The target was a DUF433 domain-containing protein from Myxococcia: MSGLPPVRVMHPHIELKAEDGAPFVRGTRIAVRRLYAWHKGGTSVETLLRRYPTLGPARLFDALAFAYDNLDLVEADLARERSLLAETDPDRPPAPMKQAKLPF

The starting antibody Fv, with VH and VL each numbered sequentially, was: VH: QVQLVQSGAEVKKPGSSVKVSCKASGGSGFGPGVVVSWVRQAPGQGLEWMGGILPSKGTTNYAQKFQGRVTITADESTSTAYMELSSLRSEDTAVYYCARQYVQVQVPVWGQGTTVTVSS VL: DIQMTQSPSSVSTSVGDRVTITCRASQDIYDFLAWYQQKPGKAPKLLIYDADNLRSGVPSRFSGSGSGTDFTLTISTLQPEDFATYYCQQLESSPTTFGGGTKVDIK

A model of the two together, with the target as the first chain:
Amino acid sequence: MSGLPPVRVMHPHIELKAEDGAPFVRGTRIAVRRLYAWHKGGTSVETLLRRYPTLGPARLFDALAFAYDNLDLVEADLARERSLLAETDPDRPPAPMKQAKLPF
Amino acid sequence: QVQLVQSGAEVKKPGSSVKVSCKASGGSGFGPGVVVSWVRQAPGQGLEWMGGILPSKGTTNYAQKFQGRVTITADESTSTAYMELSSLRSEDTAVYYCARQYVQVQVPVWGQGTTVTVSS
Amino acid sequence: DIQMTQSPSSVSTSVGDRVTITCRASQDIYDFLAWYQQKPGKAPKLLIYDADNLRSGVPSRFSGSGSGTDFTLTISTLQPEDFATYYCQQLESSPTTFGGGTKVDIK
């Protein structure tokens, strides 16, 4: 199994991927953990919509709402990604890459 | 730190098959969430993705160009992935690379490459 | 399949020059794009992942930008070790296709 906490509240635009149990925007490779990390780090919704122009506000807001409805799951998934990145790219800073650019 | 070591160079005749191995060492091997991909490069040409496998699930995906000729397998217990290409032609002369990454992280580690030469 | 159109196919340049390489995807790949450097006889080396994330150990003179369909790799001040061939790869969907490559040669 994925080792992630269970989903508390399911959302219509979100699916869990079989490969790793992680929540993603349905039918895409855009992980909820990524959108959550950006937003938590101060990135505006407007900036996220520009980075992902075909995502649209409905799916973006649903992903963020999913994260706040399922914080234990999304935080665990984000922590797992950070741990695996540190194993693969050990000198990389732990923050999301756009977060370093974003308090502007 | 994971390293990928591939099997040695091969010379093959047209119509035959080749099976290249890719062994992971020095890491978590092919545990959950690991994908192994195969990429080839003909002399003087660019990089071409052939297919990949998620060893923990046995799930494979192949480029349409190679569908029916390529078979990708993996043995988790030995941390070894295999790519077999059948009905070889001279156009299959290339260096074949394996690459390993986690599905969560887009930072692959590459094998050293295996030269396959197809000639009469 | 998503086609990646990389340009230029080659560039002749001098140490210290700024080099710009572009890739265009045939459809939206969001930011799922990697840049590689390859020297003869060697496996590709990852420089940048997710369009603009510099791999650790890669010099800061390398940078990536773009999202959607248009992406750029920039070498701000070319060094002697940067003469190589560069490839983009989209990772949005299988097959995860590569650009045709850009050979950066000494002028």

All structures and outcomes here came from computational prediction, and none was measured in a laboratory.

The first variant, VL D28Q/D50F, ranked lower than the starting design. VL Asp50 had formed a salt bridge with target Arg34, which the phenylalanine only grazed, and VL Gln28 lost the aspartate's hydrogen bond to target Thr54. Either loss could have contributed.

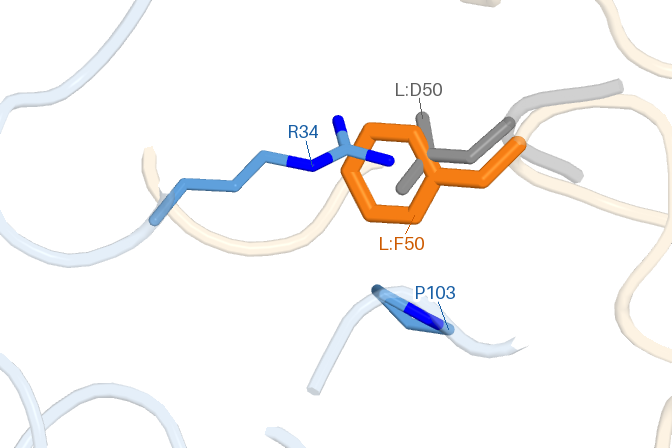
VL D50F is shown near target Arg34, with the old side chain gray, the new one orange and target residues blue. Throughout, dashed lines are the polar contacts of just the one model drawn; some don't hold up in repeat predictions, and the text doesn't count them.

With VL D31I/F32Y, predicted affinity fell sharply. VL Asp31 had paired with target Arg34 and Arg51 and hydrogen-bonded to Tyr52, whereas isoleucine merely rested against Arg51. VL Tyr32 added a hydrogen bond to the backbone of target Arg29, apparently too little to offset removing an acid from a basic patch.

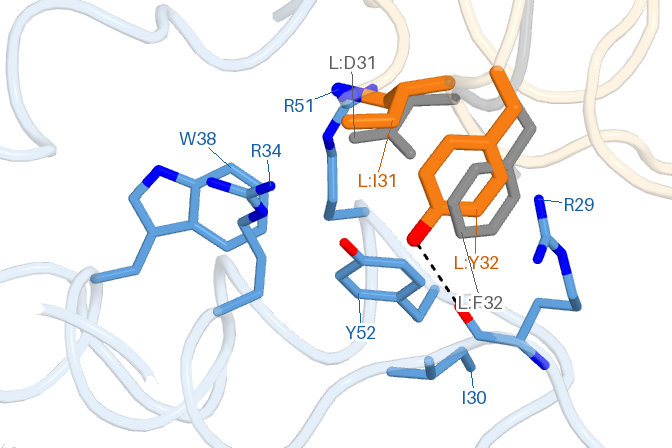
VL D31I/F32Y is shown with target Arg29, Arg34, Arg51 and Tyr52.

VL D28S/Y49D ranked worse. Serine did not keep the hydrogen bond to target Thr54. In the framework, VL Tyr49 had brushed target Leu85 and Arg92, while aspartate found no lasting partner.

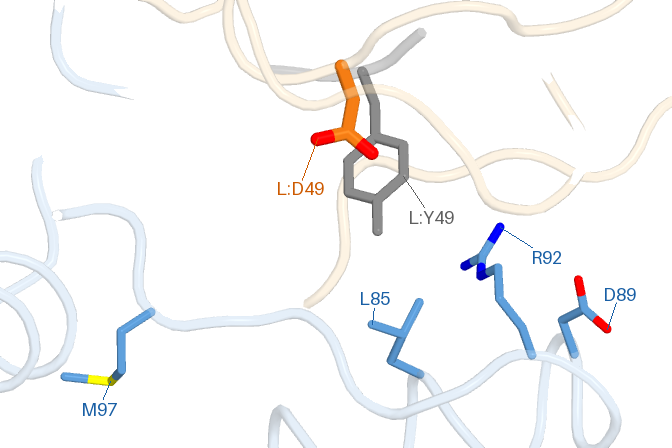
VL Y49D is shown near target Leu85, Asp89 and Arg92.

VH S28D with VL Y30I/D31S ranked far lower. The complex could not be modelled reliably, so its contacts were unknown. The mutations removed both the charge of VL Asp31 and the VL Tyr30 ring that had lain against target Ile30 and Tyr52, plausibly undermining the hold of CDR-L1.

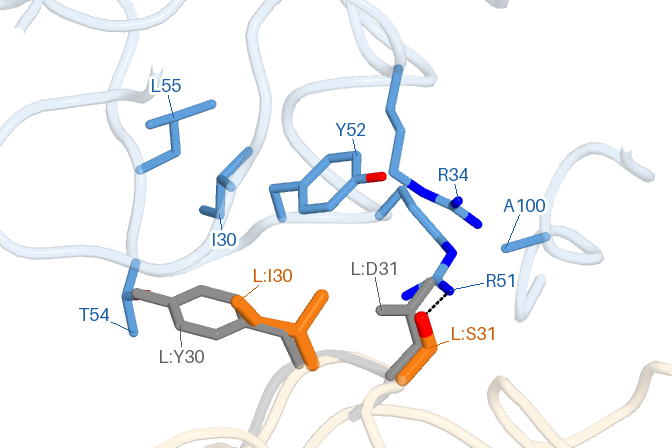
VL Y30I/D31S is shown with target Ile30, Arg34, Arg51 and Tyr52.

Predicted binding was weaker for VL Y30N/D31N/L54A. VL Asn30 hydrogen-bonded to target Thr54 but no longer reached Ile30, and VL Ala54 kept the backbone bond to target Arg92. VL Asn31, similar to aspartate in shape but neutral, lost the salt bridges, suggesting that polarity could not replace charge there.

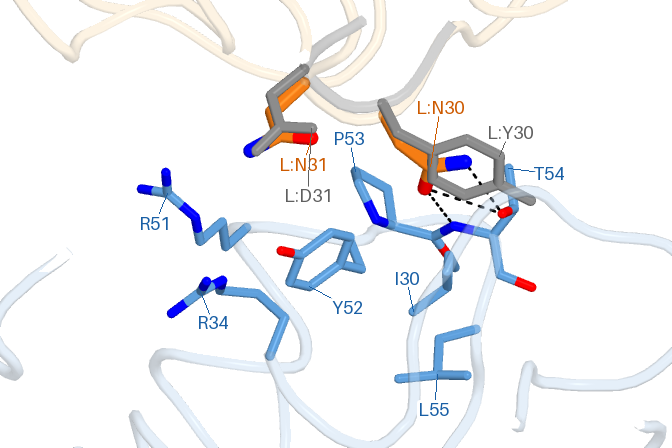
VL Y30N/D31N is shown with target Arg34, Arg51, Tyr52 and Thr54.

VH G33M/Q106R with VL E92G ranked higher and became the running best. In CDR-H1, methionine reached target Asp20 and Arg80, where glycine had offered no side chain. This added packing was a plausible source of the gain, though it was not tested alone. VH Arg106 sat near the like-charged target Arg34 and VL Gly92 only skimmed target Arg29, so neither offered an obvious explanation.

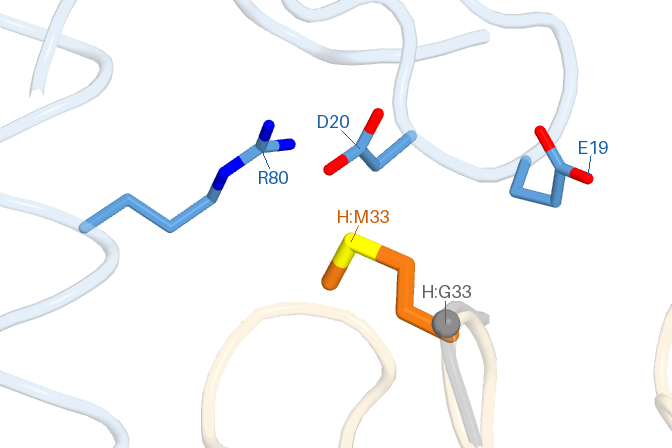
VH G33M is shown with target Glu19, Asp20 and Arg80.

VL Y30K/D52N ranked far worse than this new running best and yielded no dependable binding geometry. Lysine replaced an aromatic ring with a positive charge near the target's arginines, while asparagine removed the acid that had paired with target Arg51. Both probably worsened the electrostatic match.

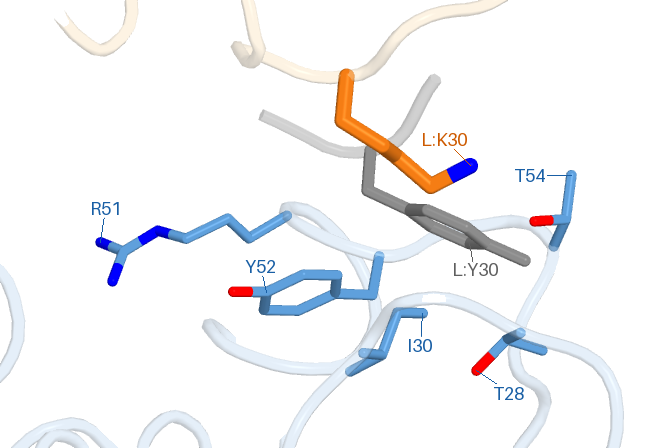
VL Y30K is shown with target Ile30, Arg51 and Tyr52.

With VL F32L/G92Q, predicted affinity rose, and both mutations were carried forward. Leucine kept the contact with target Arg29 but gave up those with Ile30 and Arg34. VL Gln92 now lay against Arg29 too, and VL Tyr30 extended its packing to target Thr28 and Arg29. A closer fit around that arginine may have outweighed the loss of CDR-H2 contacts with target Ala18 and Glu19.

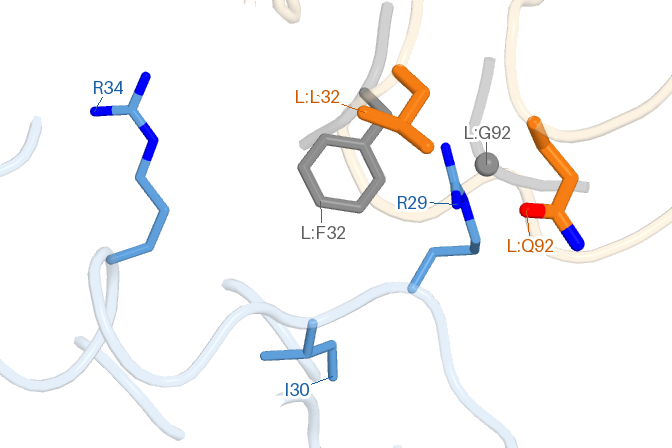
VL F32L/G92Q is shown with target Arg29, Ile30 and Arg34.

VH Y102I with VL L91R was predicted to destabilize the complex greatly. In CDR-H3, VH Tyr102 had covered Leu84 and Glu87 on a target helix and hydrogen-bonded to the glutamate. Isoleucine, shorter and without a hydroxyl, retained only Leu84. VL Arg91, like the leucine before it, hardly engaged target Arg29.

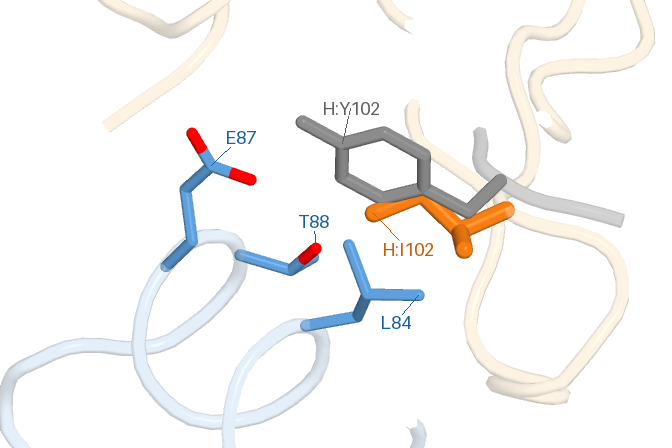
VH Y102I is shown with target Leu84, Glu87 and Thr88.

VH Y102L/V105I ranked far lower. Leucine likewise kept target Leu84 and lost Glu87. The larger VH Ile105 added contact with target Thr88, but extra hydrophobic packing along the helix did not appear to replace what tyrosine had supplied.

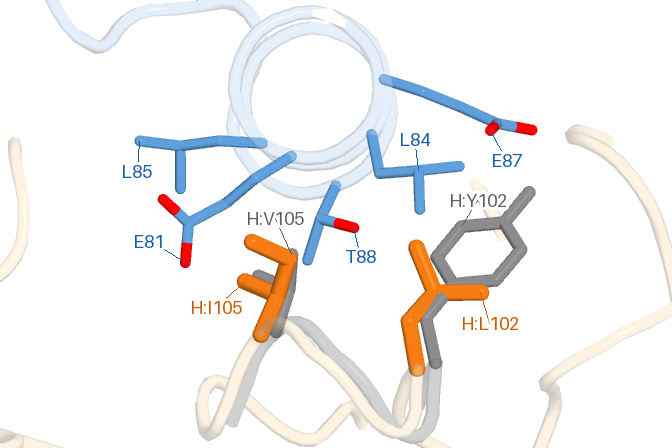
VH Y102L/V105I is shown with target Leu84, Leu85, Glu87 and Thr88.

For VH Q104R with VL D52E/S56N, predicted binding was much weaker. VH Arg104 gained a salt bridge to target Asp20 but lost glutamine's packing against Asp20 and Leu84. VL Glu52 still paired with target Arg51, while VL Asn56 lost serine's side-chain hydrogen bond to target Asp89 and gained one to the Asp91 backbone. These mixed changes did not readily explain so large a drop.

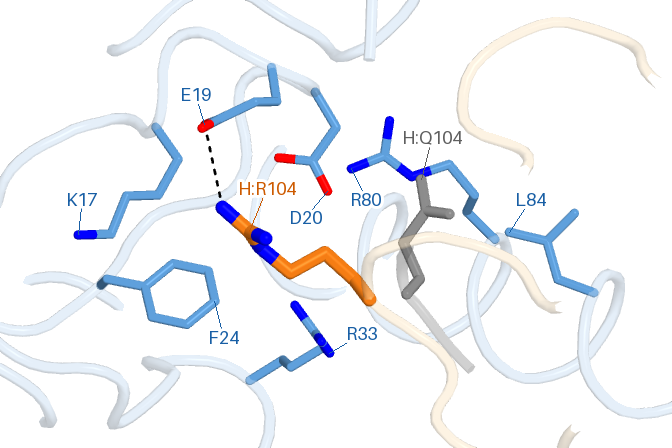
VH Q104R is shown with target Asp20, Arg33 and Leu84.

VH M33R with VL L32Y ranked far worse. VH Arg33 still touched target Asp20 but brought its charge close to Arg80, a likely source of repulsion. VL Tyr32 again bonded to the backbone of target Arg29, while neighbouring VL Tyr30 lost contact with target Thr28.

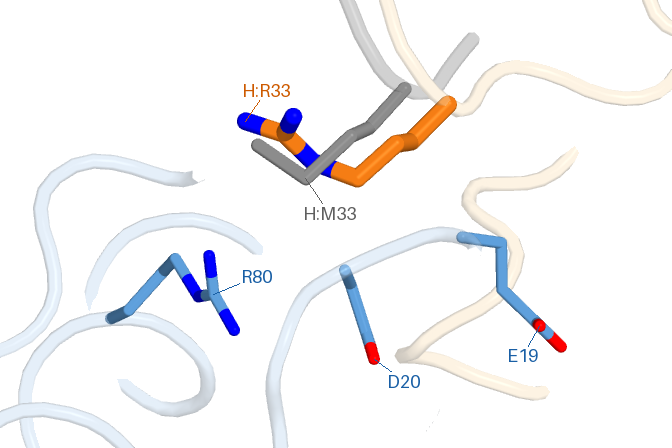
VH M33R is shown with target Glu19, Asp20 and Arg80.

VH M33Y with VL Q92E was predicted to stabilize the complex and became the running best. Tyrosine preserved the packing against target Asp20 and added hydrogen bonds to Arg80 and the Ser2 backbone. A large, neutral side chain with a polar tip seemed well suited to this spot between opposite charges. VL Glu92, a return to the starting residue, stayed against target Arg29 and added a backbone hydrogen bond to it, so the credit could have been shared. Elsewhere, VH Lys57 and Gln104 regained hydrogen bonds to target Ala18 and Asp20, respectively.

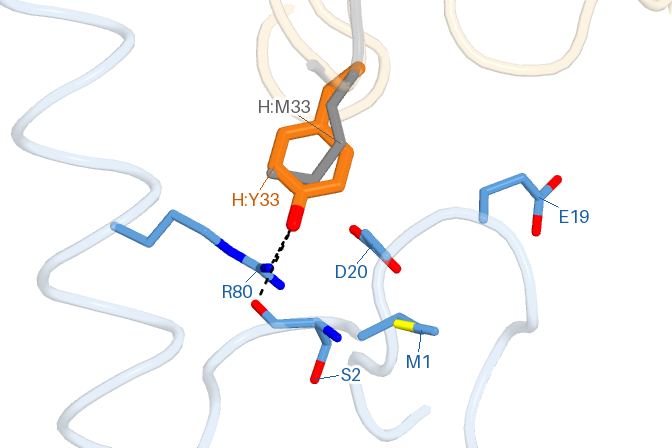
VH M33Y is shown with target Ser2, Asp20 and Arg80.

With VH Y33N and VL Y30D, predicted affinity fell steeply. The smaller VH Asn33 kept the bond to target Arg80 but lost Ser2 and Asp20. VL Asp30 formed salt bridges with target Arg34 and Arg51 at the expense of the ring's broad contact with Thr28, Arg29, Ile30 and Tyr52. New charge pairs apparently could not compensate for losing both tyrosines.

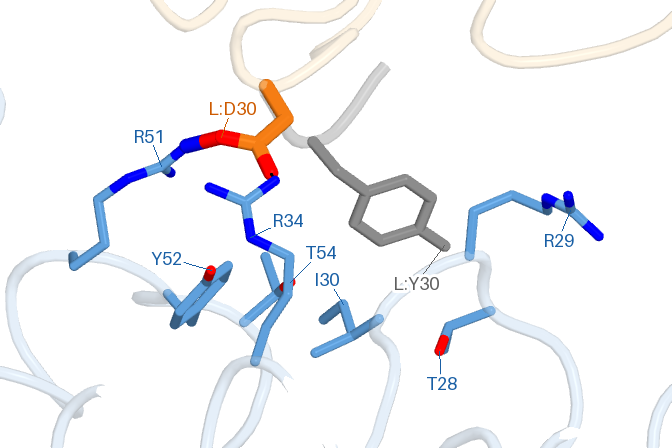
VL Y30D is shown with target Ile30, Arg34, Arg51 and Tyr52.

VH Q104E with VL Y30D ranked far lower, and the antibody could not be placed on the target with confidence. VH Gln104 had hydrogen-bonded to target Asp20, which a glutamate would be expected to repel. The packing of VL Tyr30 was also removed again.

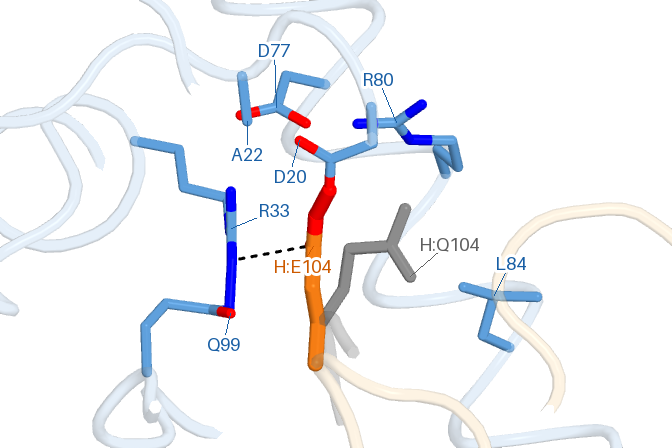
VH Q104E is shown with target Asp20, Arg33 and Leu84.

Predicted binding was far weaker with VL D28T/S56Y. Threonine lost the hydrogen bond to target Thr54. In CDR-L2, tyrosine spread over target Asp89, Asp91, Arg92 and Pro93 but gave up serine's hydrogen bonds to Asp89, suggesting that this loop rewarded a precise polar fit more than bulk.

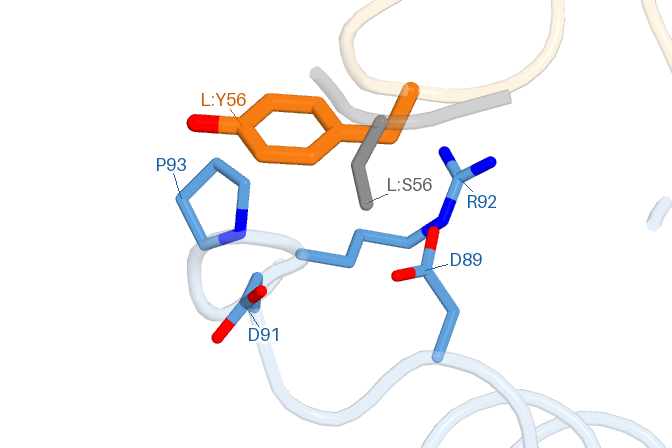
VL S56Y is shown with target Asp89, Asp91, Arg92 and Pro93.

VH Y102L with VL L54I ranked far worse. VL Ile54 made a backbone hydrogen bond to target Arg92, while VL Asp50 lost its own to target Arg51. VH Leu102 again failed to engage target Glu87. The same loss had accompanied a large drop with different partner mutations, strengthening the case for tyrosine.

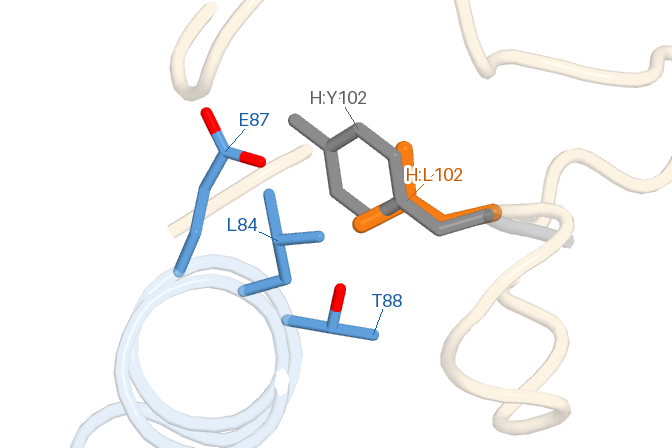
VH Y102L is shown with target Leu84, Glu87 and Thr88.

The best design overall carried VH G33Y/Q106R and VL F32L. It ranked far higher than the start, with a confidently predicted interface: VH: QVQLVQSGAEVKKPGSSVKVSCKASGGSGFGPYVVVSWVRQAPGQGLEWMGGILPSKGTTNYAQKFQGRVTITADESTSTAYMELSSLRSEDTAVYYCARQYVQVRVPVWGQGTTVTVSS VL: DIQMTQSPSSVSTSVGDRVTITCRASQDIYDLLAWYQQKPGKAPKLLIYDADNLRSGVPSRFSGSGSGTDFTLTISTLQPEDFATYYCQQLESSPTTFGGGTKVDIK

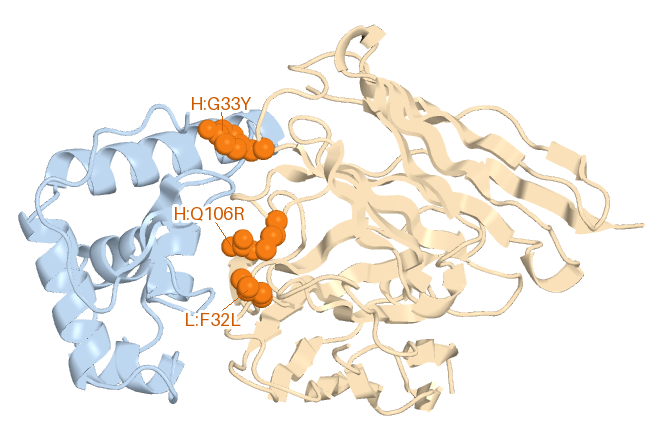
The final complex is shown with the target pale blue, the binder pale orange and side chains that differ from the start as orange spheres.

Because mutations always came in groups, the preferences at single positions remained inferences. In VH, the predictions favored side chains that both packed and hydrogen-bonded: Tyr33 between target Asp20 and Arg80, Tyr102 across target Leu84 and Glu87, and neutral Gln104 beside target Asp20. VH Val105 and Val107 supplied hydrophobic contact with target Leu84, Leu85 and Thr88.

In VL, they favored acids at positions 31, 50 and 52 around target Arg51, aromatic Tyr30 against target residues 28 to 30 and Tyr52, and Leu32 with Glu92 beside target Arg29. VL Asp28 and the small VL Ser56 provided hydrogen bonds to target Thr54 and Asp89, respectively.

The predictions disfavored variants that neutralized the CDR-L1 or CDR-L2 acids, replaced VL Tyr30, enlarged VL Ser56, made VH 102 aliphatic, or introduced arginine at VH 33 or either charge at VH 104. Against this target, a new salt bridge appeared to be a poor trade when it cost established packing.